Designing a helical minibinder against a DUF4315 family protein

The target is a DUF4315 family protein from Eubacteriales, possibly a single domain of it. The site runs along a helical stretch near its amino terminus, where hydrophobic side chains alternate with polar and charged ones.

Target sequence: MTELESLSAQLEAAVKMQANAERLYHKSAEKIEKLKMQMLEVKKKNRPKAAKVEELFAAGVQSRKALQEMCDDAYGEGKAKISVLVYVPSEAQDYPTATDCEFSL

The starting binder has 83 residues and lays two helices along the site: SSDLEKILKEAEKEKKKLVKIQKALLKSKEEVEKALEKLEKKGDDDEEEVEENIENLEKRKKGKGKLIPENQNLIDEVEEELA

Predicted complex (target, then binder):
């Protein structure tokens, strides 16, 4: 009967451990759901900043084109070239490019 | 420092809690399996108490069978978000 008492204690411990683990799992799952919603809200808040970056980049490209046209008019086509520093969007950060403009704001 | 960094830090804390929960669940599953094995080996003509213990252990084994994969899936989901 000592062995049966030992197994009963094991069962009681396992029941308690499982109940506690279920409670903690549900608490963590609930918090993770809240964190997902917060992350979506931050991404929505930051979407205008990303659009602004794309707008400024496009403006830089148009400015380069205008300067290139002026250079071609003055010196002839192909005689001089206008170069512009290009900033890589954040989703391409894995590529080793010269990215001096970070969007830490 | 961005609001996103704060959120990812908190998500990592929750992942660590889930990893601890997974370890506890796996340990408890192992203990239940050992107890079931011992009960089966003792020859089982016996007491109503032994049958009741087996039934309770089977219920706990079944409960862990659902929660362990759910918990692991949540861990994997958070790891994807942290990457």
């Amino acid at each position: 009967m000592t062995e049966l008492e030992s197994l009963s204690a094991q069962l009681e411990a396992a029941v308690k451990m499982q109940a506690n683990a279920e409670r903690l799992y549900h608490k963590s799952a609930e918090k993770i759901e809240k964190l997902k919603m917060q992350m979506l809200e931050v991404k929505k808040k930051n979407r205008p900043k990303a659009a602004k970056v794309e707008e400024l980049f496009a403006a830089g490209v148009q400015s380069r084109k205008a300067l290139q046209e002026m250079c071609d008019d003055a010196y002839g086509e192909g005689k001089a070239k206008i170069s512009v520093l290009v900033y890589v969007p954040s989703e391409a950060q894995d590529y080793p490019t010269a990215t001096d403009c970070e969007f830490s704001l | 420092s961005s609001d996103l960094e704060k959120i990812l830090k908190e998500a990592e804390k929750e992942k660590k809690k889930l990893v601890k929960i997974q370890k506890a669940l796996l340990k408890s599953k192992e203990e239940v399996e050992k107890a079931l094995e011992k009960l089966e080996k003792k020859g089982d003509d016996d007491e109503e108490e032994v049958e009741e213990n087996i039934e309770n252990l089977e219920k706990r084994k079944k409960g862990k069978g659902k929660l362990i994969p759910e918990n692991q899936n949540l861990i994997d989901e958070v790891e994807e978000e942290l990457a």

Nothing here is measured: the structures are predicted, and each effect comes from comparing how favorable the computed interfaces look. Every mutant is built on the best design so far, the incumbent, and compared with it. Mutations are always in the binder, and target residues are marked as such.

1. We begin with Lys17 to Arg and Leu18 to Lys, in the first helix. Predicted affinity is much lower. Leu18 rests against target Ser28 and Ile32, whereas Lys17 only grazes that serine. The mutant has no reliable placement, but a charge beside the isoleucine is a plausible cost.

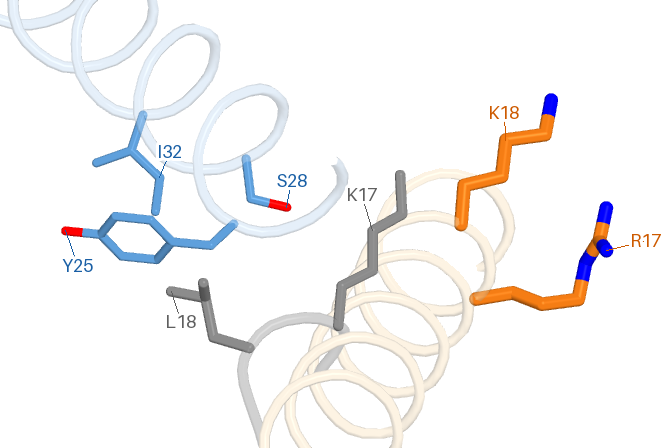
Leu18 to Lys and Lys17 to Arg, overlaid on the incumbent's pose near target Tyr25, Ser28 and Ile32, with old side chains gray, new ones orange and target residues blue. The close-ups each come from a single predicted structure, whose polar contacts are dashed; the text counts only contacts that most of the models share.

2. Glu47 to Val, in the loop, comes with Val78 to Leu, in the second helix. The modelled interaction gets much weaker. Glu47 has no lasting contact, while Val78 meets target Ile32. Leucine may fit poorly there, though with no dependable pose we cannot tell.

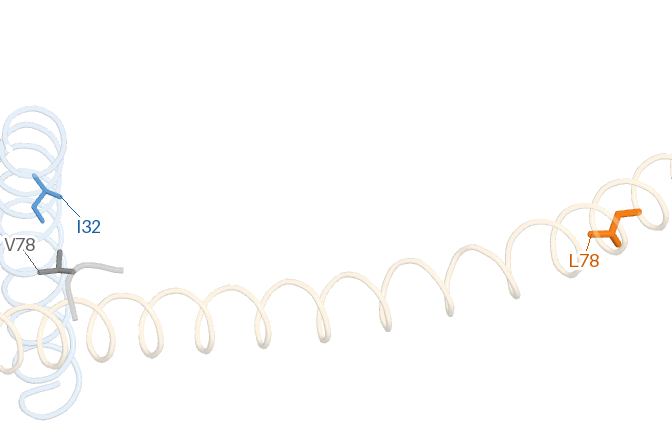
Val78 to Leu, overlaid on the incumbent's pose beside target Ile32.

3. Ile21 to Ala with Ala24 to Ile is predicted to weaken binding. Ile21 lies against target Ala21, Leu24 and Tyr25, which alanine scarcely reaches. The new Ile24 does pack against target Met17 and Ala21, but that apparently cannot make up for the loss.

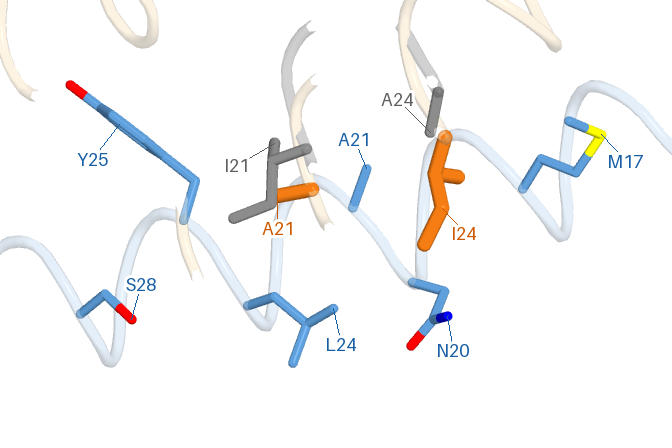
Ile21 to Ala and Ala24 to Ile, with target Met17, Ala21, Leu24 and Tyr25.

4. With Leu8 to Ala and Leu74 to Phe, predicted affinity falls sharply. Leu8 brushes target Met39, and Leu74 nestles against target Ala29 and Ile32. The mutant finds no convincing pose; perhaps a rigid ring is awkward in the leucine's place.

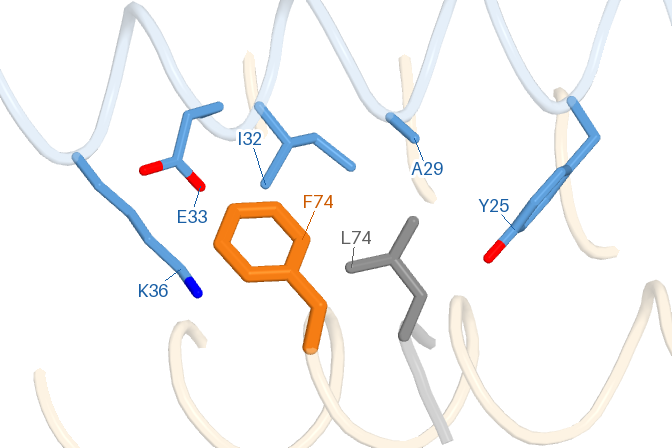
Leu74 to Phe, overlaid on the incumbent's pose near target Ala29 and Ile32.

5. Glu10 to Tyr and Asn53 to Ala leave predicted affinity essentially unchanged. Tyrosine leans on target Leu35 as glutamate does, and alanine gives up only faint contact with target Leu4 and Leu11. Both positions seem tolerant, and we keep the incumbent.

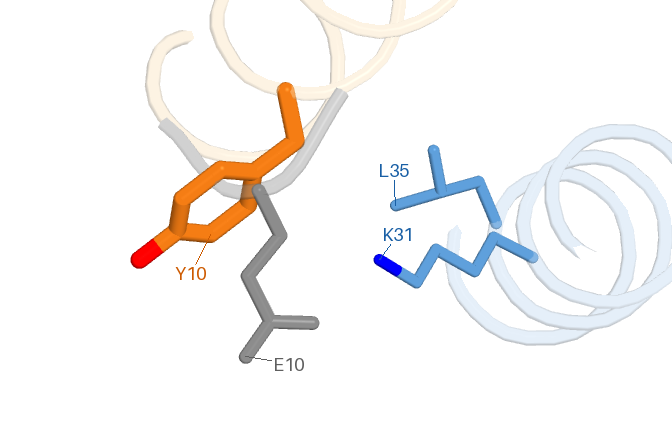
Glu10 to Tyr, with target Lys31 and Leu35.

6. Next come Ala24 to Val and Asn71 to Leu, and the modelled interaction gets weaker. In the incumbent, Ala24 just reaches target Met17 and Asn71 lies against target Tyr25. The mutant's placement is uncertain, so contacts do not explain the result.

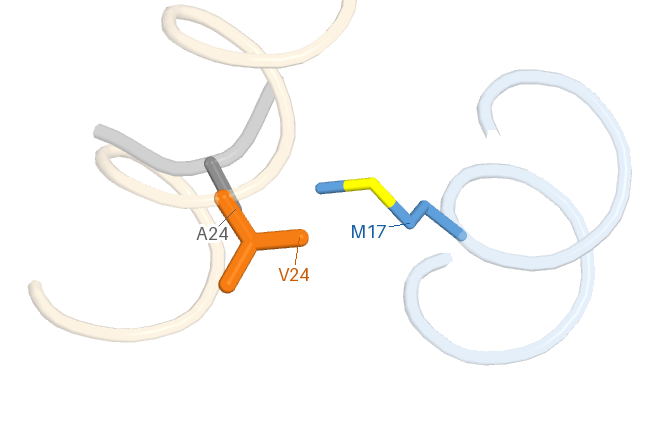
Ala24 to Val, with target Met17.

7. Leu4 to Ala plus Val78 to Lys is predicted to weaken binding greatly. These positions cover target Met39 and Ile32, respectively. No trustworthy pose emerges, but shrinking one hydrophobic side chain and charging the other could undermine this end of the interface.

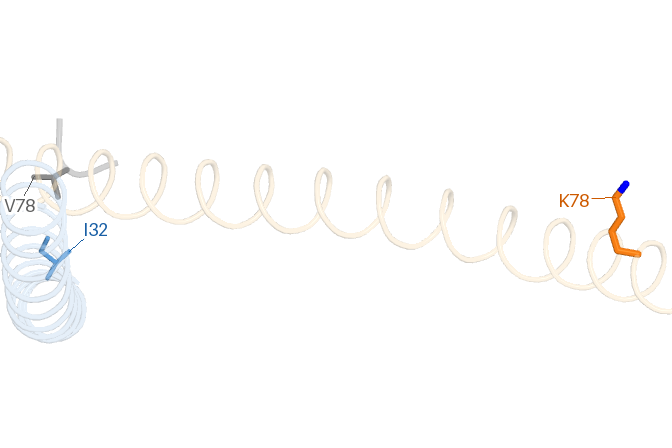
Val78 to Lys, overlaid on the incumbent's pose beside target Ile32.

8. For Glu14 to Tyr with Leu74 to Met, predicted affinity is far lower. Glu14 hydrogen-bonds to target Ser28, forms a salt bridge with target Lys31 and touches target Ile32, as Leu74 also does. Tyrosine cannot supply that charge, which may be part of why the model finds no firm pose.

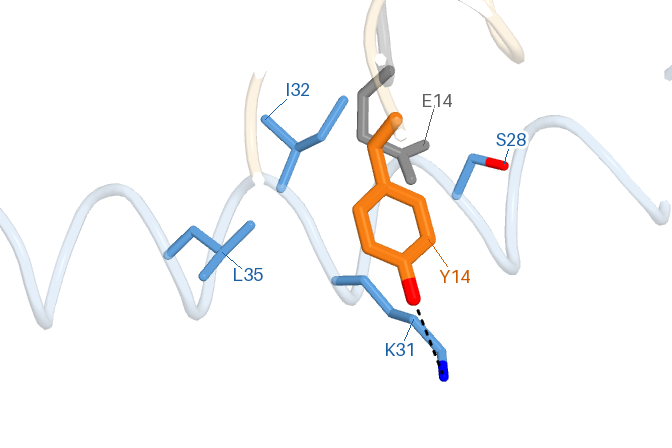
Glu14 to Tyr, with target Ser28, Lys31, Ile32 and Leu35.

9. When we change Leu67 to Lys and Glu77 to Ser, the modelled interaction gets far weaker. Leu67 packs against target Glu22 and Tyr25, and Glu77 pairs with target Lys36. The mutant cannot be placed reliably, and either lost packing or lost charge could be responsible.

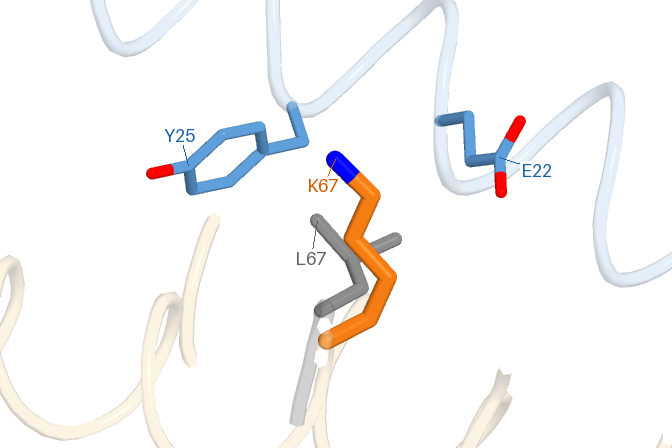
Leu67 to Lys, with target Glu22 and Tyr25.

10. Leu57 to Asp and Glu81 to Leu lower predicted affinity by a wide margin. Leu57 contacts target Leu11, while Glu81 merely skims target Met39. The pose is unresolved, but a carboxylate facing a leucine would probably pay for shedding its water.

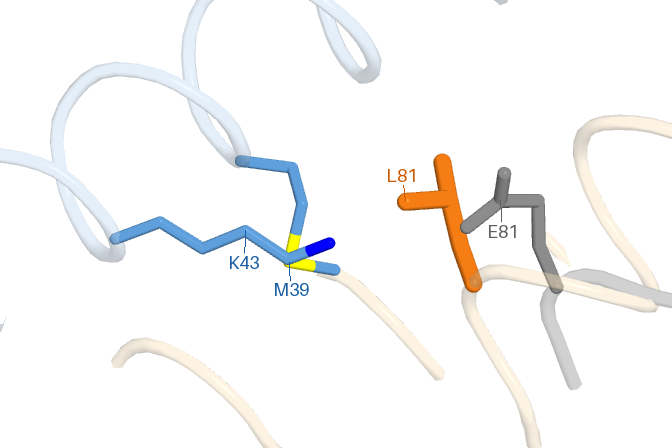
Glu81 to Leu, with target Met39 and Lys43.

11. Take Leu25 to Arg with Asn71 to Gly: the modelled interaction gets much weaker. Leu25 covers target Ala21, and Asn71 meets target Tyr25. Arginine brings charge to a nonpolar contact and glycine tends to loosen helices, though without a credible pose both explanations are guesses.

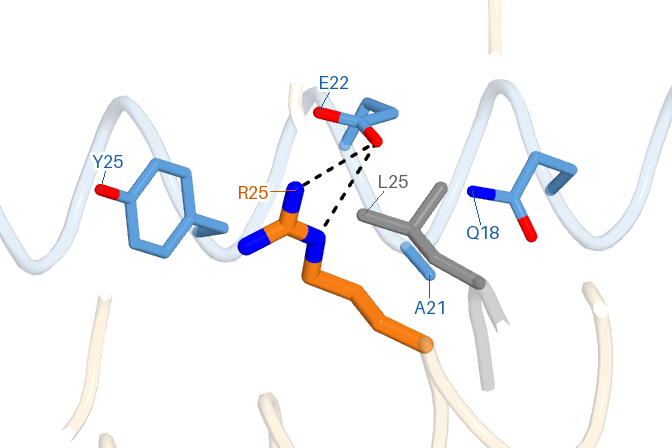
Leu25 to Arg, with target Gln18, Ala21, Glu22 and Tyr25.

12. Ala24 to Leu with Val32 to Ile is predicted to strengthen binding. Where alanine only grazes target Met17, leucine packs against it and target Ala21. Binder Ile32 lightly touches target Gln18 as well as Ala14, and binder Lys64 gains a salt bridge with target Glu22. Isoleucine at 24 made similar contacts in mutant 3, but there Ile21 was gone, so added bulk may help only with that neighbor intact. This mutant becomes the incumbent.

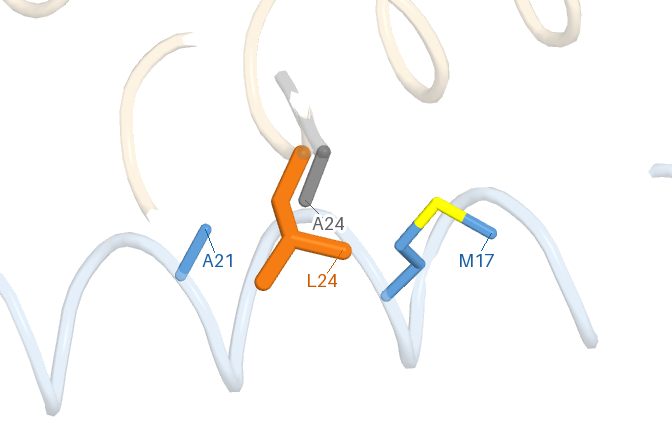
Ala24 to Leu, with target Met17 and Ala21.

13. With Glu14 to Asp and Leu18 to Met, predicted affinity is much lower. Both original residues contact target Ser28, and the mutant has no settled pose. Aspartate keeps the charge but may be too short to serve both that serine and target Lys31, although methionine could also contribute.

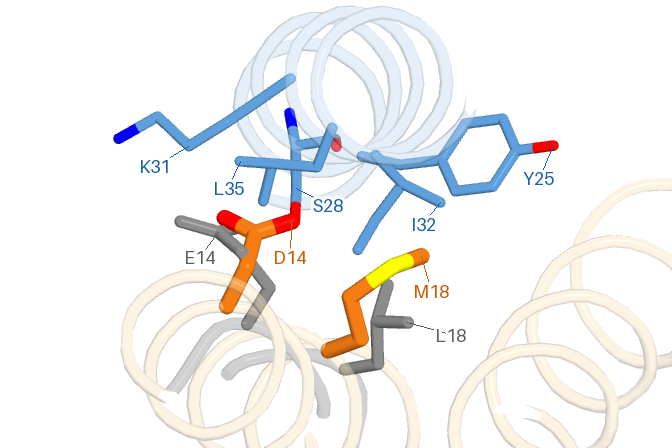
Glu14 to Asp and Leu18 to Met, with target Tyr25, Ser28, Lys31 and Ile32.

14. Leu18 to Ser and Lys27 to Arg make the modelled interaction weaker. Serine replaces packing against target Ser28 with a hydrogen bond, while arginine lies on target Met17 as lysine does. Binder Leu24 loses its hold on that methionine. Despite some new contacts elsewhere, the hydrogen bond seems a poor exchange for leucine's bulk.

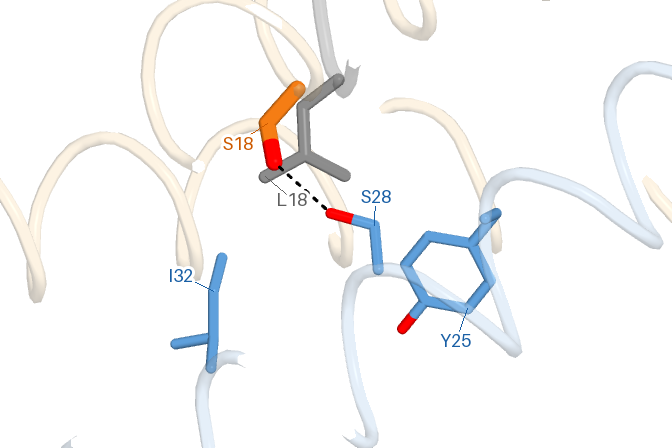
Leu18 to Ser, with target Tyr25, Ser28 and Ile32.

15. Changing Arg60 to Asn and Lys64 to Leu is predicted to weaken binding severely. In the incumbent, Arg60 hydrogen-bonds to target Gln18 and Lys64 pairs with target Glu22. The mutant shifts, bringing Asn60 to target Tyr25, Ser28 and Ile32, and Leu64 to that same isoleucine. The long basic side chains may help hold the helices in register.

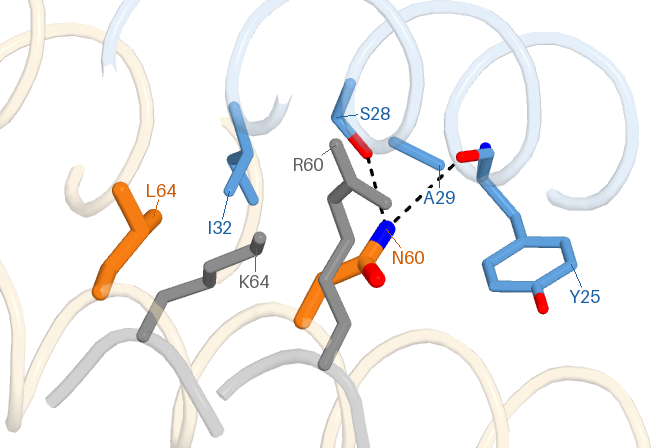
Arg60 to Asn and Lys64 to Leu, with the old binder overlaid on the new pose near target Tyr25, Ser28, Ala29 and Ile32.

16. For Leu25 to Lys with Lys34 to Asn, predicted affinity is lower. Lys25 still reaches target Ala21, and Asn34 loses a slight touch with target Gln10. These small differences explain little, but as with arginine earlier, charge may suit position 25 poorly.

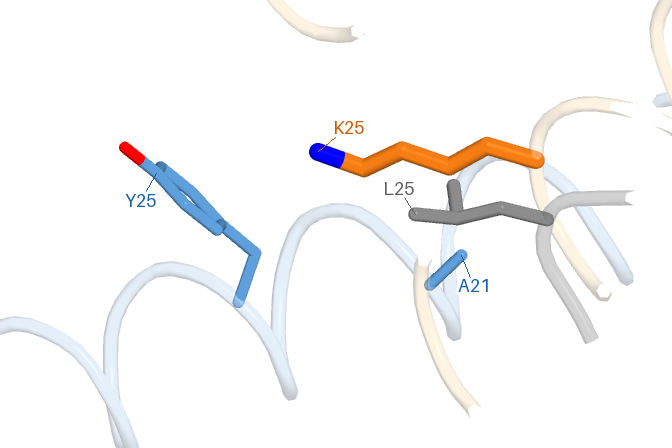
Leu25 to Lys, with target Ala21 and Tyr25.

17. With Asp3 to Glu and Glu14 to Met, the modelled interaction gets far weaker. The longer residue at 3 packs more fully against target Val42. Met14 still contacts target Ser28, Lys31 and Ile32, but the hydrogen bond and salt bridge are gone. Together with the tyrosine and aspartate mutants, this suggests that position 14 needs both charge and reach, though it never changes alone.

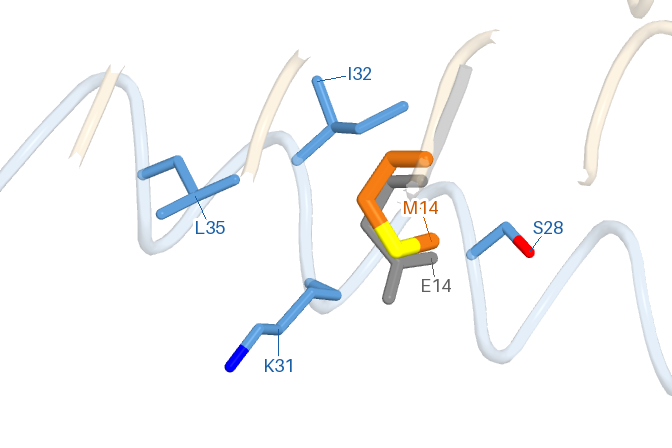
Glu14 to Met, with target Ser28, Lys31, Ile32 and Leu35.

18. Now Ala11 to Phe and Asp44 to Gly give higher predicted affinity. Alanine hardly reaches target Ile32 and Leu35, whereas the ring spreads across target Leu35, Lys36 and Met39. Position 44, in the loop, makes no stable contact either way. Filling unused hydrophobic space is the likelier explanation, although a loop effect remains possible. We carry both mutations forward.

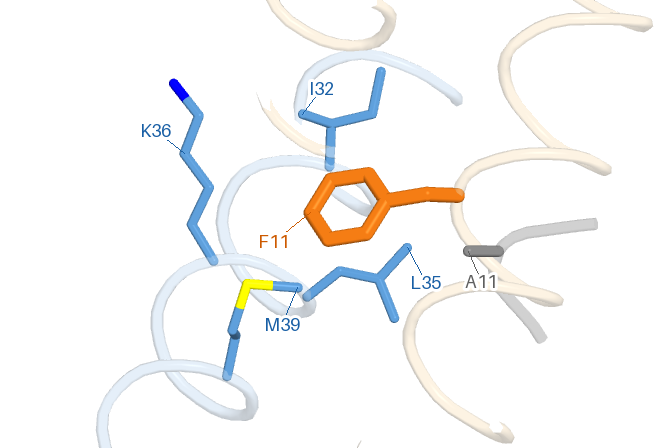
Ala11 to Phe, with target Ile32, Leu35, Lys36 and Met39.

19. With Leu57 to Ala and Gly63 to Thr, the modelled interaction gets stronger. Alanine keeps the contact with target Leu11, and position 63 stays clear of the target. Binder Leu36 now meets that leucine too, and binder Ile32 packs against target Ala14 and Val15. Unlike aspartate, alanine is uncharged, and its small size may let the helices settle closer; replacing glycine may also steady the second helix. Both mutations stay.

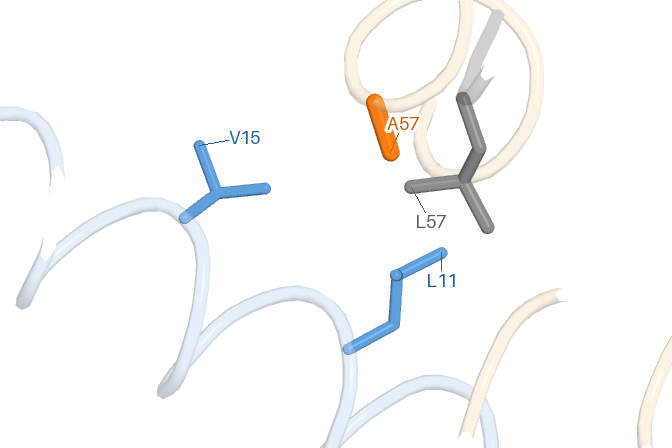
Leu57 to Ala, with target Leu11 and Val15.

That mutant is the best overall, with predicted affinity far higher than at the start and a confidently modelled interface. It carries Phe11, Leu24, Ile32, Gly44, Ala57 and Thr63.

Final sequence: SSDLEKILKEFEKEKKKLVKIQKLLLKSKEEIEKALEKLEKKGGDDEEEVEENIENAEKRKKTKGKLIPENQNLIDEVEEELA

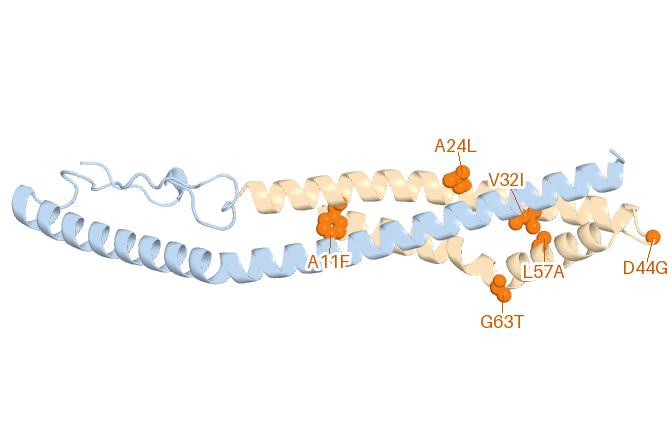
The final complex, with the target pale blue, the binder pale orange and side chains that differ from the start as orange spheres.

So what does this target want? Since the mutations come in pairs, single positions are judged by inference. The predictions favor a long hydrophobic strip on the binder: phenylalanine at 11 over target Leu35 and Met39, Leu18, Leu74 and Val78 around target Ile32, and Ile21, Leu24 and Leu25 around target Ala21. They also favor isoleucine at 32 and a small nonpolar residue at 57, facing target Leu11.

Alongside that strip, they favor long charged side chains: glutamate at 14 for target Ser28 and Lys31, and Arg60 and Lys64 for target Gln18 and Glu22. They disfavor charge at 18, 25, 57 or 78, shrinking 18 or 21, and replacing Leu74 with phenylalanine or methionine. Extra bulk is expected to help where a small residue falls short of a hydrophobic surface, provided the neighboring contacts survive.